# Side-chain swaps in a minibinder against aq_2005

The target is the uncharacterized protein aq_2005 from Aquifex aeolicus.

Target sequence: MKWIDLKRSKIKVYGKPVKMLMKGLTAPEEHTHFLHGLLTNDIKSLKPYTFNYNLWLKQNGQPIADFFVYKIKDYYILDTEEPADFVINEFNRLKLSLKVYFEDLTPNYKHVFIYGEGAEEFVKEKFGVELSDYEIKELKEELTLRKIL

Starting binder: GVIVRPSYEPFRDESGKPTAVPITLRFYNRDTGERLTFRLQLRLGGLTFASDEELREFVERLVEFFVRRNRPYVRHFEISVILPR

Here is the predicted structure of the unmutated complex.
């Protein structure tokens, strides 16, 4: 079993549902719509307490950044190597009039990657949880665990 | 170590234009026997390609970007590509 501390930004992305009475009964949540249109994976189908991997591409296809996008109940957390202020500044510009909001949660987390033989048993013993692939579990108060395969 | 190439078969619209690429990356560490699998879907949006080879080259550049950005997970692996038959 091996242990690596990672320095990665955590960015909360949140909003509110908007109901469109003239053209339909409901509209997609604007923060979900924003991420799905900007990033490369399927954000709309992401189940609560799961994550997927996304790229942020320029219009010509060149990658700017990548994100693990965590779905937490009614908001997302972006997990990235990029500085949070860079991402937040650019996303605020790109959202136009959408009701999408961002918060830098980086100081709230310590990010540790645990891998190798016995890693799952260690996590089970220390934190009392088992994780499926791409699953997230929030532990009481301050600790979030995720499993990458 | 041995690295398994990405497996992909693009999704296409009715005109045959690629619209998304599901990508599976498999990694194998020869020293430990450890295996890692990453799965991602790459929606192409408005991007267009003149040939399947251009699309392949684009996907390979994005895989290279992925490896660079995720070195803690793949530091002990090499990447190779195995095309479907």
């Amino acid at each position: 079993m091996k242990w690596i501390d990672l320095k990665r930004s955590k960015i909360k992305v949140y909003g509110k549902p908007v109901k469109m009475l003239m053209k339909g009964l409901t509209a997609p949540e604007e923060h979900t719509h924003f991420l799905h249109g900007l990033l490369t994976n399927d954000i709309k189908s992401l189940k609560p307490y799961t994550f997927n991997y996304n790229l942020w591409l320029k219009q010509n296809g060149q990658p700017i950044a990548d994100f693990f996008v965590y779905k937490i109940k009614d908001y997302y957390i972006l997990d990235t190597e990029e500085p949070a202020d860079f991402v937040i500044n650019e996303f605020n510009r790109l959202k136009l009039s959408l009701k999408v909001y961002f918060e830098d949660l980086t100081p709230n987390y310590k990010h540790v990657f645990i891998y190798g033989e016995g890693a799952e048993e260690f996590v089970k013993e220390k934190f009392g949880v088992e994780l499926s692939d791409y699953e997230i579990k929030e532990l009481k108060e301050e600790l979030t665990l995720r499993k990458i395969l | 170590g041995v690295i398994v190439r990405p497996s992909y078969e693009p999704f296409r619209d009715e005109s045959g234009k690629p619209t998304a690429v599901p990508i599976t990356l498999r990694f194998y560490n020869r020293d430990t026997g450890e295996r890692l699998t990453f799965r991602l879907q790459l929606r192409l949006g408005g991007l267009t390609f003149a040939s399947d080879e251009e699309l392949r080259e684009f996907v390979e550049r994005l895989v290279e970007f992925f490896v660079r950005r995720n070195r803690p997970y793949v530091r002990h692996f090499e990447i190779s590509v195995i095309l479907p038959r």

All structures and effects described here are computed, not measured in experiments.

Step 1. The binder swaps are F58H+E78G. F58, in helix 1, rests against target G61, while E78, in strand 4, has no consistent partner. Predicted affinity increases greatly, and this variant becomes the working design. H58 keeps the same contact, G78 lies lightly against target F113, I114, Y115, I148 and L149, and binder H76 now meets target F113. Removing a charged side chain may let this largely hydrophobic patch fit closer, but neither swap is tested alone.

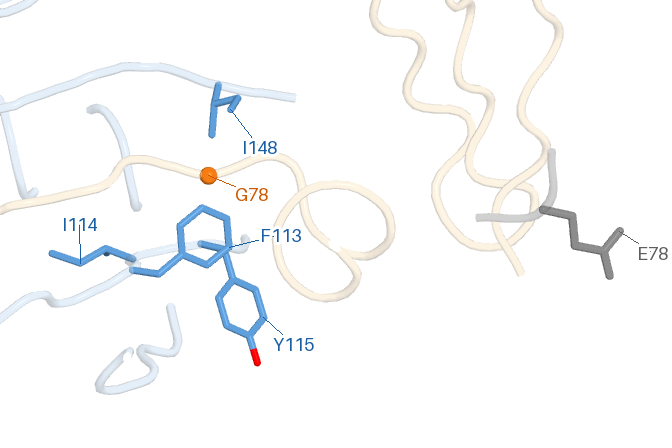
E78G, with the old binder laid onto the new pose, showing the old side chain in gray, the new residue in orange and target F113, I114, Y115 and I148 in blue. Throughout, dashed lines are the polar contacts of just the one model drawn; the description keeps to bonds found in a majority of the models.

Step 2. R39I+H58N replaces an arginine whose backbone hydrogen-bonds to target Y134 and the histidine on target G61. The pair is predicted to be neutral and is not kept. I39 makes no lasting contact, while N58 adds a hydrogen bond to the target G61 backbone. The backbone of binder R35 now bonds to target Y134, perhaps compensating.

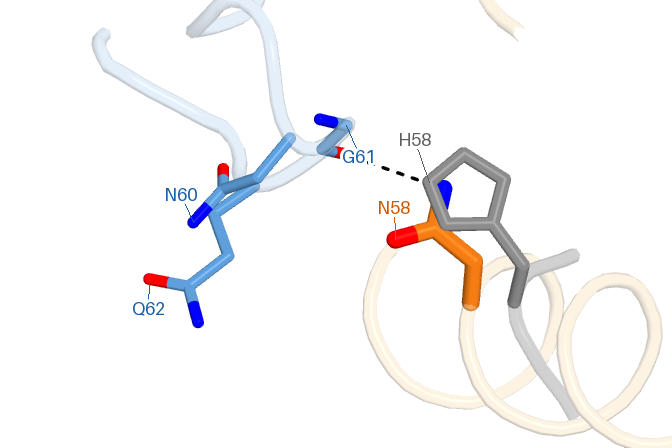
H58N beside target N60, G61 and Q62.

Step 3. Q41N+L42Q alters strand 3, where Q41 grazes target T40 and N41, and L42 sits against target T40. Predicted binding is reduced, so the working design stands. The asparagine hydrogen-bonds to target N41, and Q42 still contacts target T40. Position 42 may prefer a hydrophobic side chain, although the swaps are not separated.

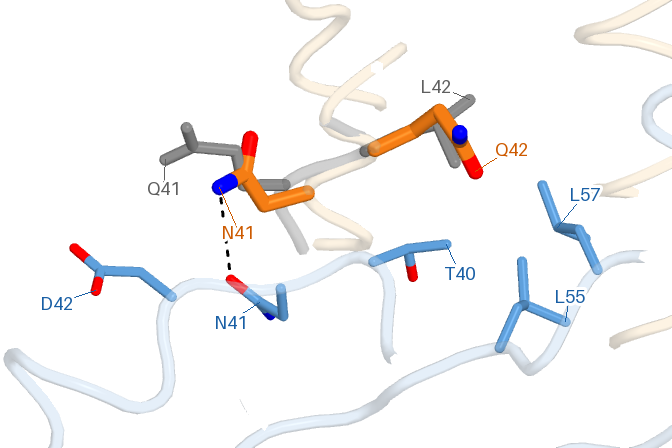
Q41N+L42Q with target T40, N41, D42, L55 and L57.

Step 4. In R69Y+I79L+I82D, the outgoing R69 forms salt bridges with target D66, E81 and E82. I79 touches target E120 and V123, and I82 touches target K10, Y70, Y109, H111 and T144. Predicted binding is essentially unchanged, and the swaps are dropped. Y69 gives up the salt bridges, D82 forms new ones with target K10 and R146, and strand 4 keeps its backbone pairing. These changes may offset one another.

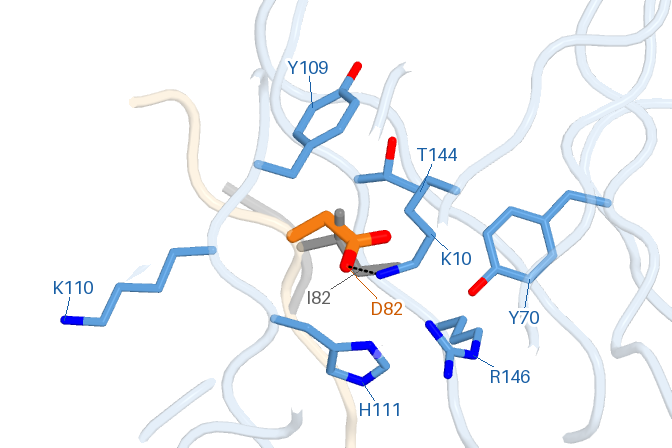
I82D among target K10, Y70, Y109, H111, T144 and R146.

Step 5. P72M+F77M changes a proline on target L6 and F113 and a phenylalanine on target L149. There is no clear predicted gain or loss, and neither swap is retained. M72 meets target I4 and F113, while M77 only brushes target I148 and L149. Both positions seem to tolerate another nonpolar shape.

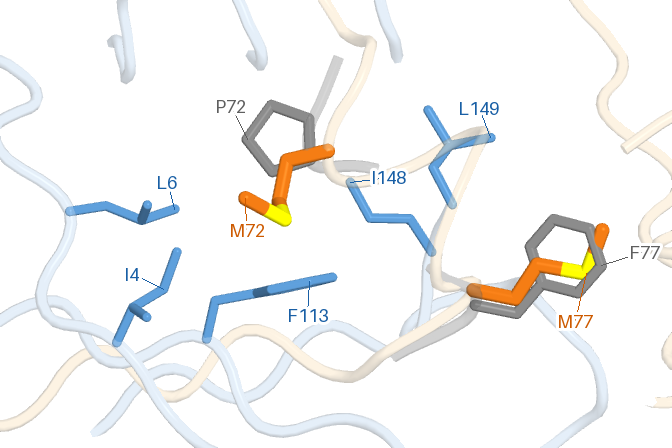
P72M+F77M near target I4, L6, F113, I148 and L149.

Step 6. The swaps are Q41T+S80Y+P84L. Q41 skims target T40 and N41, S80 hydrogen-bonds to target H111 and R146, and P84 touches target E142. By the model, the variant is probably less likely to bind, and it is set aside. T41 remains peripheral and L84 reaches more of the target. Y80 lies against target L6, H111, L145 and I148 but loses the serine's side-chain hydrogen bonds, a possible cost that is not isolated here.

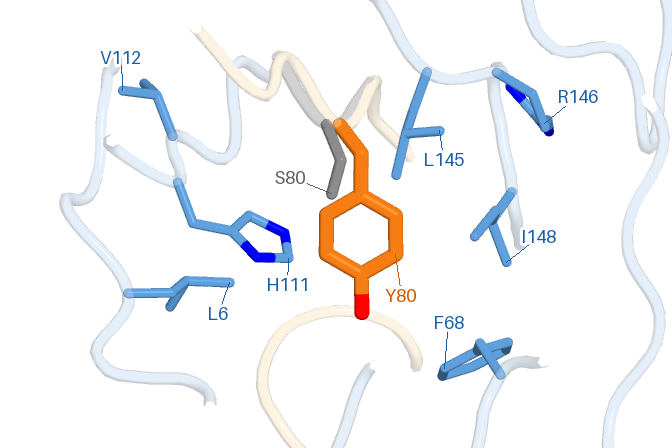
S80Y with target L6, H111, L145, R146 and I148.

Step 7. R43K+H76R+I79L includes the arginine that hydrogen-bonds to the backbone of target H36, L39 and N41. H76 contacts target F113 and Y115, and I79 contacts target E120 and V123. Predicted affinity holds roughly level, leaving the working design in place. K43 preserves those hydrogen bonds, R76 bonds to target Y115, and L79 stays paired with target I114. The replacements apparently fill similar roles.

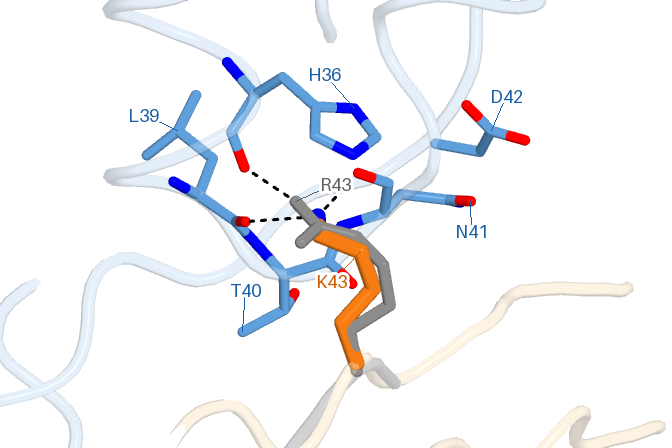
R43K beside target H36, L39, T40, N41 and D42.

Step 8. L42T+N70W+R85M replaces the leucine on target T40, a loop asparagine that bonds to target D66 and touches F68, and the terminal arginine on target N108 and Y109. The set is predicted to be deleterious and is discarded. T42 makes only faint contact, M85 keeps its backbone bond to target N108, and W70 spreads across target R8, Y53, F68, K147 and L149 while bonding to Y53 and D66. Tryptophan may crowd this site, or losing L42 may be costly, as suspected in step 3.

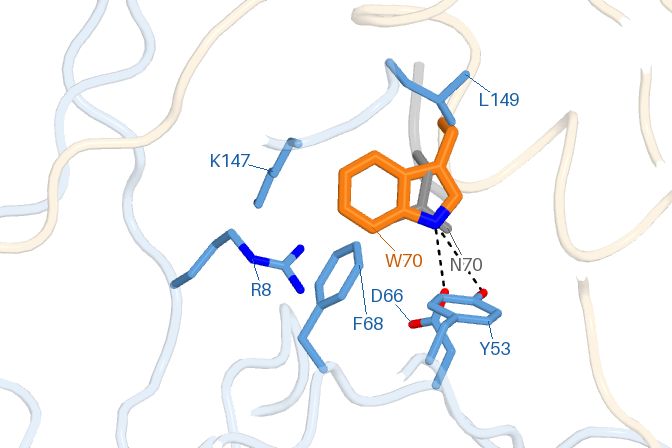
N70W among target R8, Y53, D66, F68, K147 and L149.

Step 9. Q41N+V74I+I79L+S80N combines swaps at Q41 and V74, which make little or no contact, with swaps at I79, on target E120 and V123, and S80, bonded to target H111 and R146. The predicted effect is neutral, and nothing carries forward. I74 reaches target L149, and L79 adds target R146. Unlike tyrosine, N80 keeps the hydrogen bond to target H111, which may explain its tolerance. Q41N appearing here without a net penalty points toward L42Q in step 3.

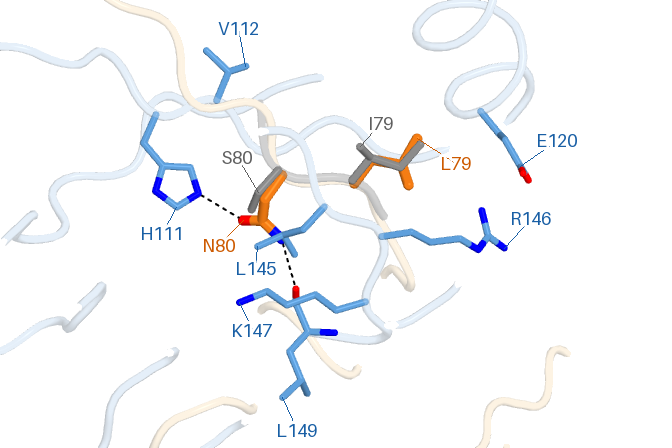
S80N+I79L with target H111, E120, L145, R146 and L149.

Step 10. F27M+L36S+V81L affects F27 and L36, in strands 2 and 3 against target L149, and V81, in strand 4 against target I114, F127 and L145. A slight predicted gain makes this the working design. The new residues keep those partners, and binder F38 gains target F68. The larger leucine may fill its hydrophobic site more fully, but the contacts do not single out a cause.

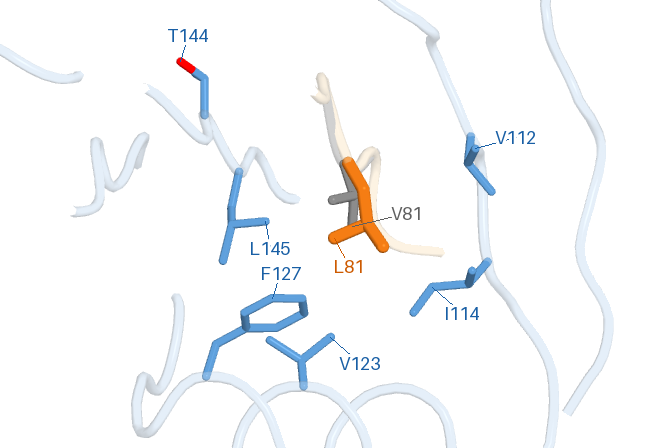
V81L among target V112, I114, V123, F127 and L145.

Step 11. F38L+R85W exchanges a strand 3 ring touching target Y53, F68, Y134 and L149, and the arginine along target N108 to K110. Predicted binding stays about the same, and the pair is not adopted. L38 loses target F68 but pairs its backbone with target L149, possibly an even trade. W85 retains the backbone bond to target N108.

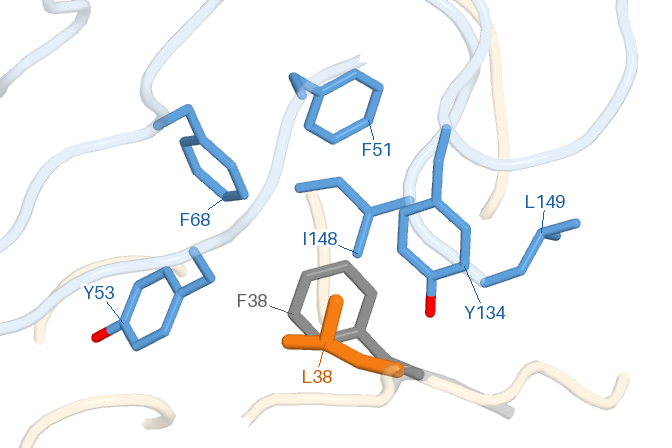
F38L near target Y53, F68, Y134, I148 and L149.

Step 12. The swaps are Q41P+H58Y+P72D+R85Q. Q41 grazes target T40 to D42, H58 meets target G61, P72 meets target L6 and F113, and R85 lies along target N108 to K110. By the model, binding is about as likely as before, so the working design remains. P41 contacts target N41, Y58 bonds to the target G61 backbone, D72 shifts to target I4, and Q85 bonds to the backbone of target P107 and Y109. These sites appear to accept varied chemistry.

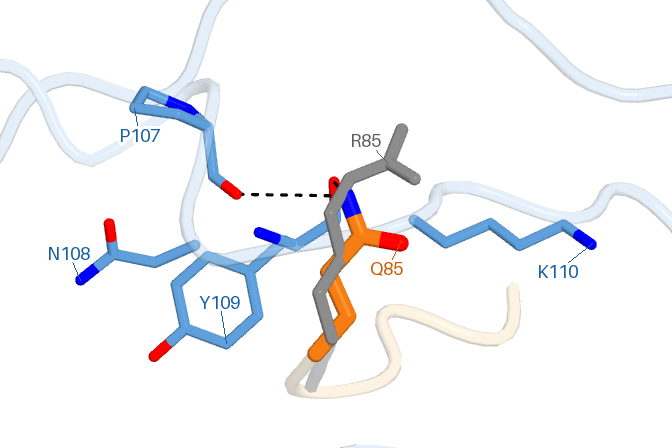
R85Q beside target P107, N108, Y109 and K110.

Step 13. In L40F+Q41D+R61N+F77V, the outgoing L40 touches target Y53 and F77 touches target L149. Q41 is peripheral, and R61 in helix 1 has no regular partner. Predicted binding is slightly improved, and all the swaps enter the working design. F40 stays on target Y53, N61 hydrogen-bonds to target Q62, and binder L62 gains target L57, while D41 and V77 make only light contact. The aromatic pairing or the new hydrogen bond could be responsible.

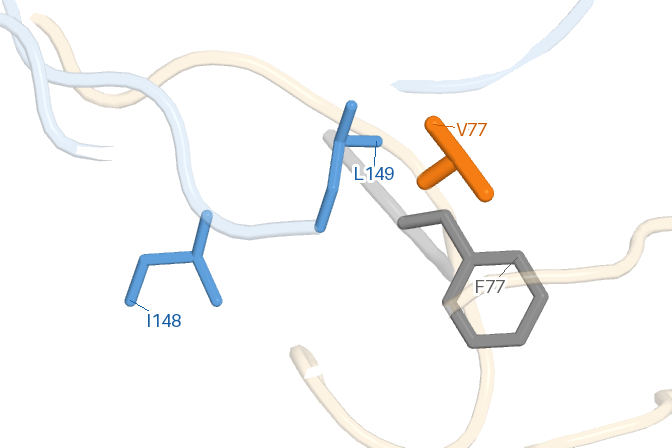
F77V with target I148 and L149.

Step 14. R43K+H76R+V77F changes the arginine bonded to the backbone around target T40, the histidine on target F113 and Y115, and a valine that skims target F113, Y115, G116 and L149. The combination is predicted to be neutral and is not kept. K43 and R76 retain their predecessors' partners, and F77 forms a backbone hydrogen bond with target L149. As in step 7, lysine seems able to stand in for arginine.

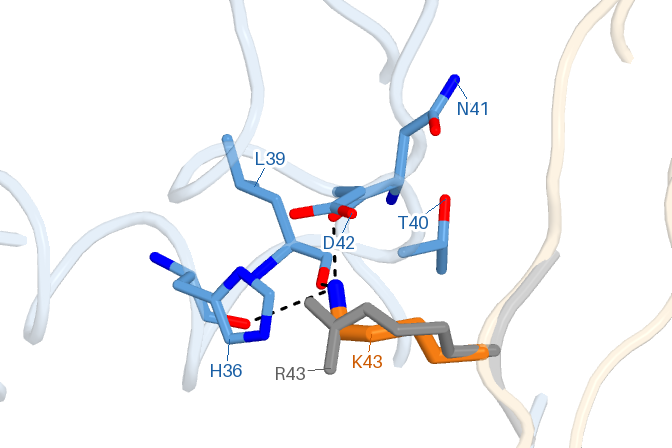
R43K with target H36, L39, T40, N41 and D42.

The best design overall is that of step 13, with a large predicted gain over the start. It carries F27M+L36S+L40F+Q41D+F58H+R61N+F77V+E78G+V81L.

Final binder: GVIVRPSYEPFRDESGKPTAVPITLRMYNRDTGERSTFRFDLRLGGLTFASDEELREHVENLVEFFVRRNRPYVRHVGISLILPR

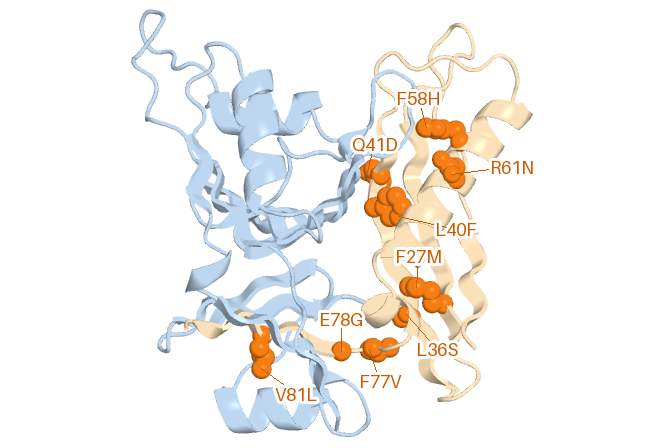
The final complex, with the target pale blue, the binder pale orange and the side chains that differ from the start as orange spheres.

The predictions favor a binder whose strand 4 pairs with the target backbone from N108 to I114. Binder positions 79 and 81 supply aliphatic side chains toward target V123, I114 and F127, and position 80 suits a small polar residue that bonds to target H111. The largest predicted gain comes with glycine replacing glutamate at 78 together with histidine at 58.

Elsewhere, the favored design places binder F38, F40 and F66 on target Y53, binder L62 and F65 on target L55 and P63, and binder Y73 on target L6, F68 and F113, although positions 62, 65, 66 and 73 are never varied. The predictions also favor leucine at binder position 42, arginine or lysine at 43 to bond with the target backbone, and asparagine at 70 beside target D66. They argue against polar residues at 42 and bulky aromatics at 70 or, less certainly, 80, though each of these is tested only alongside other swaps.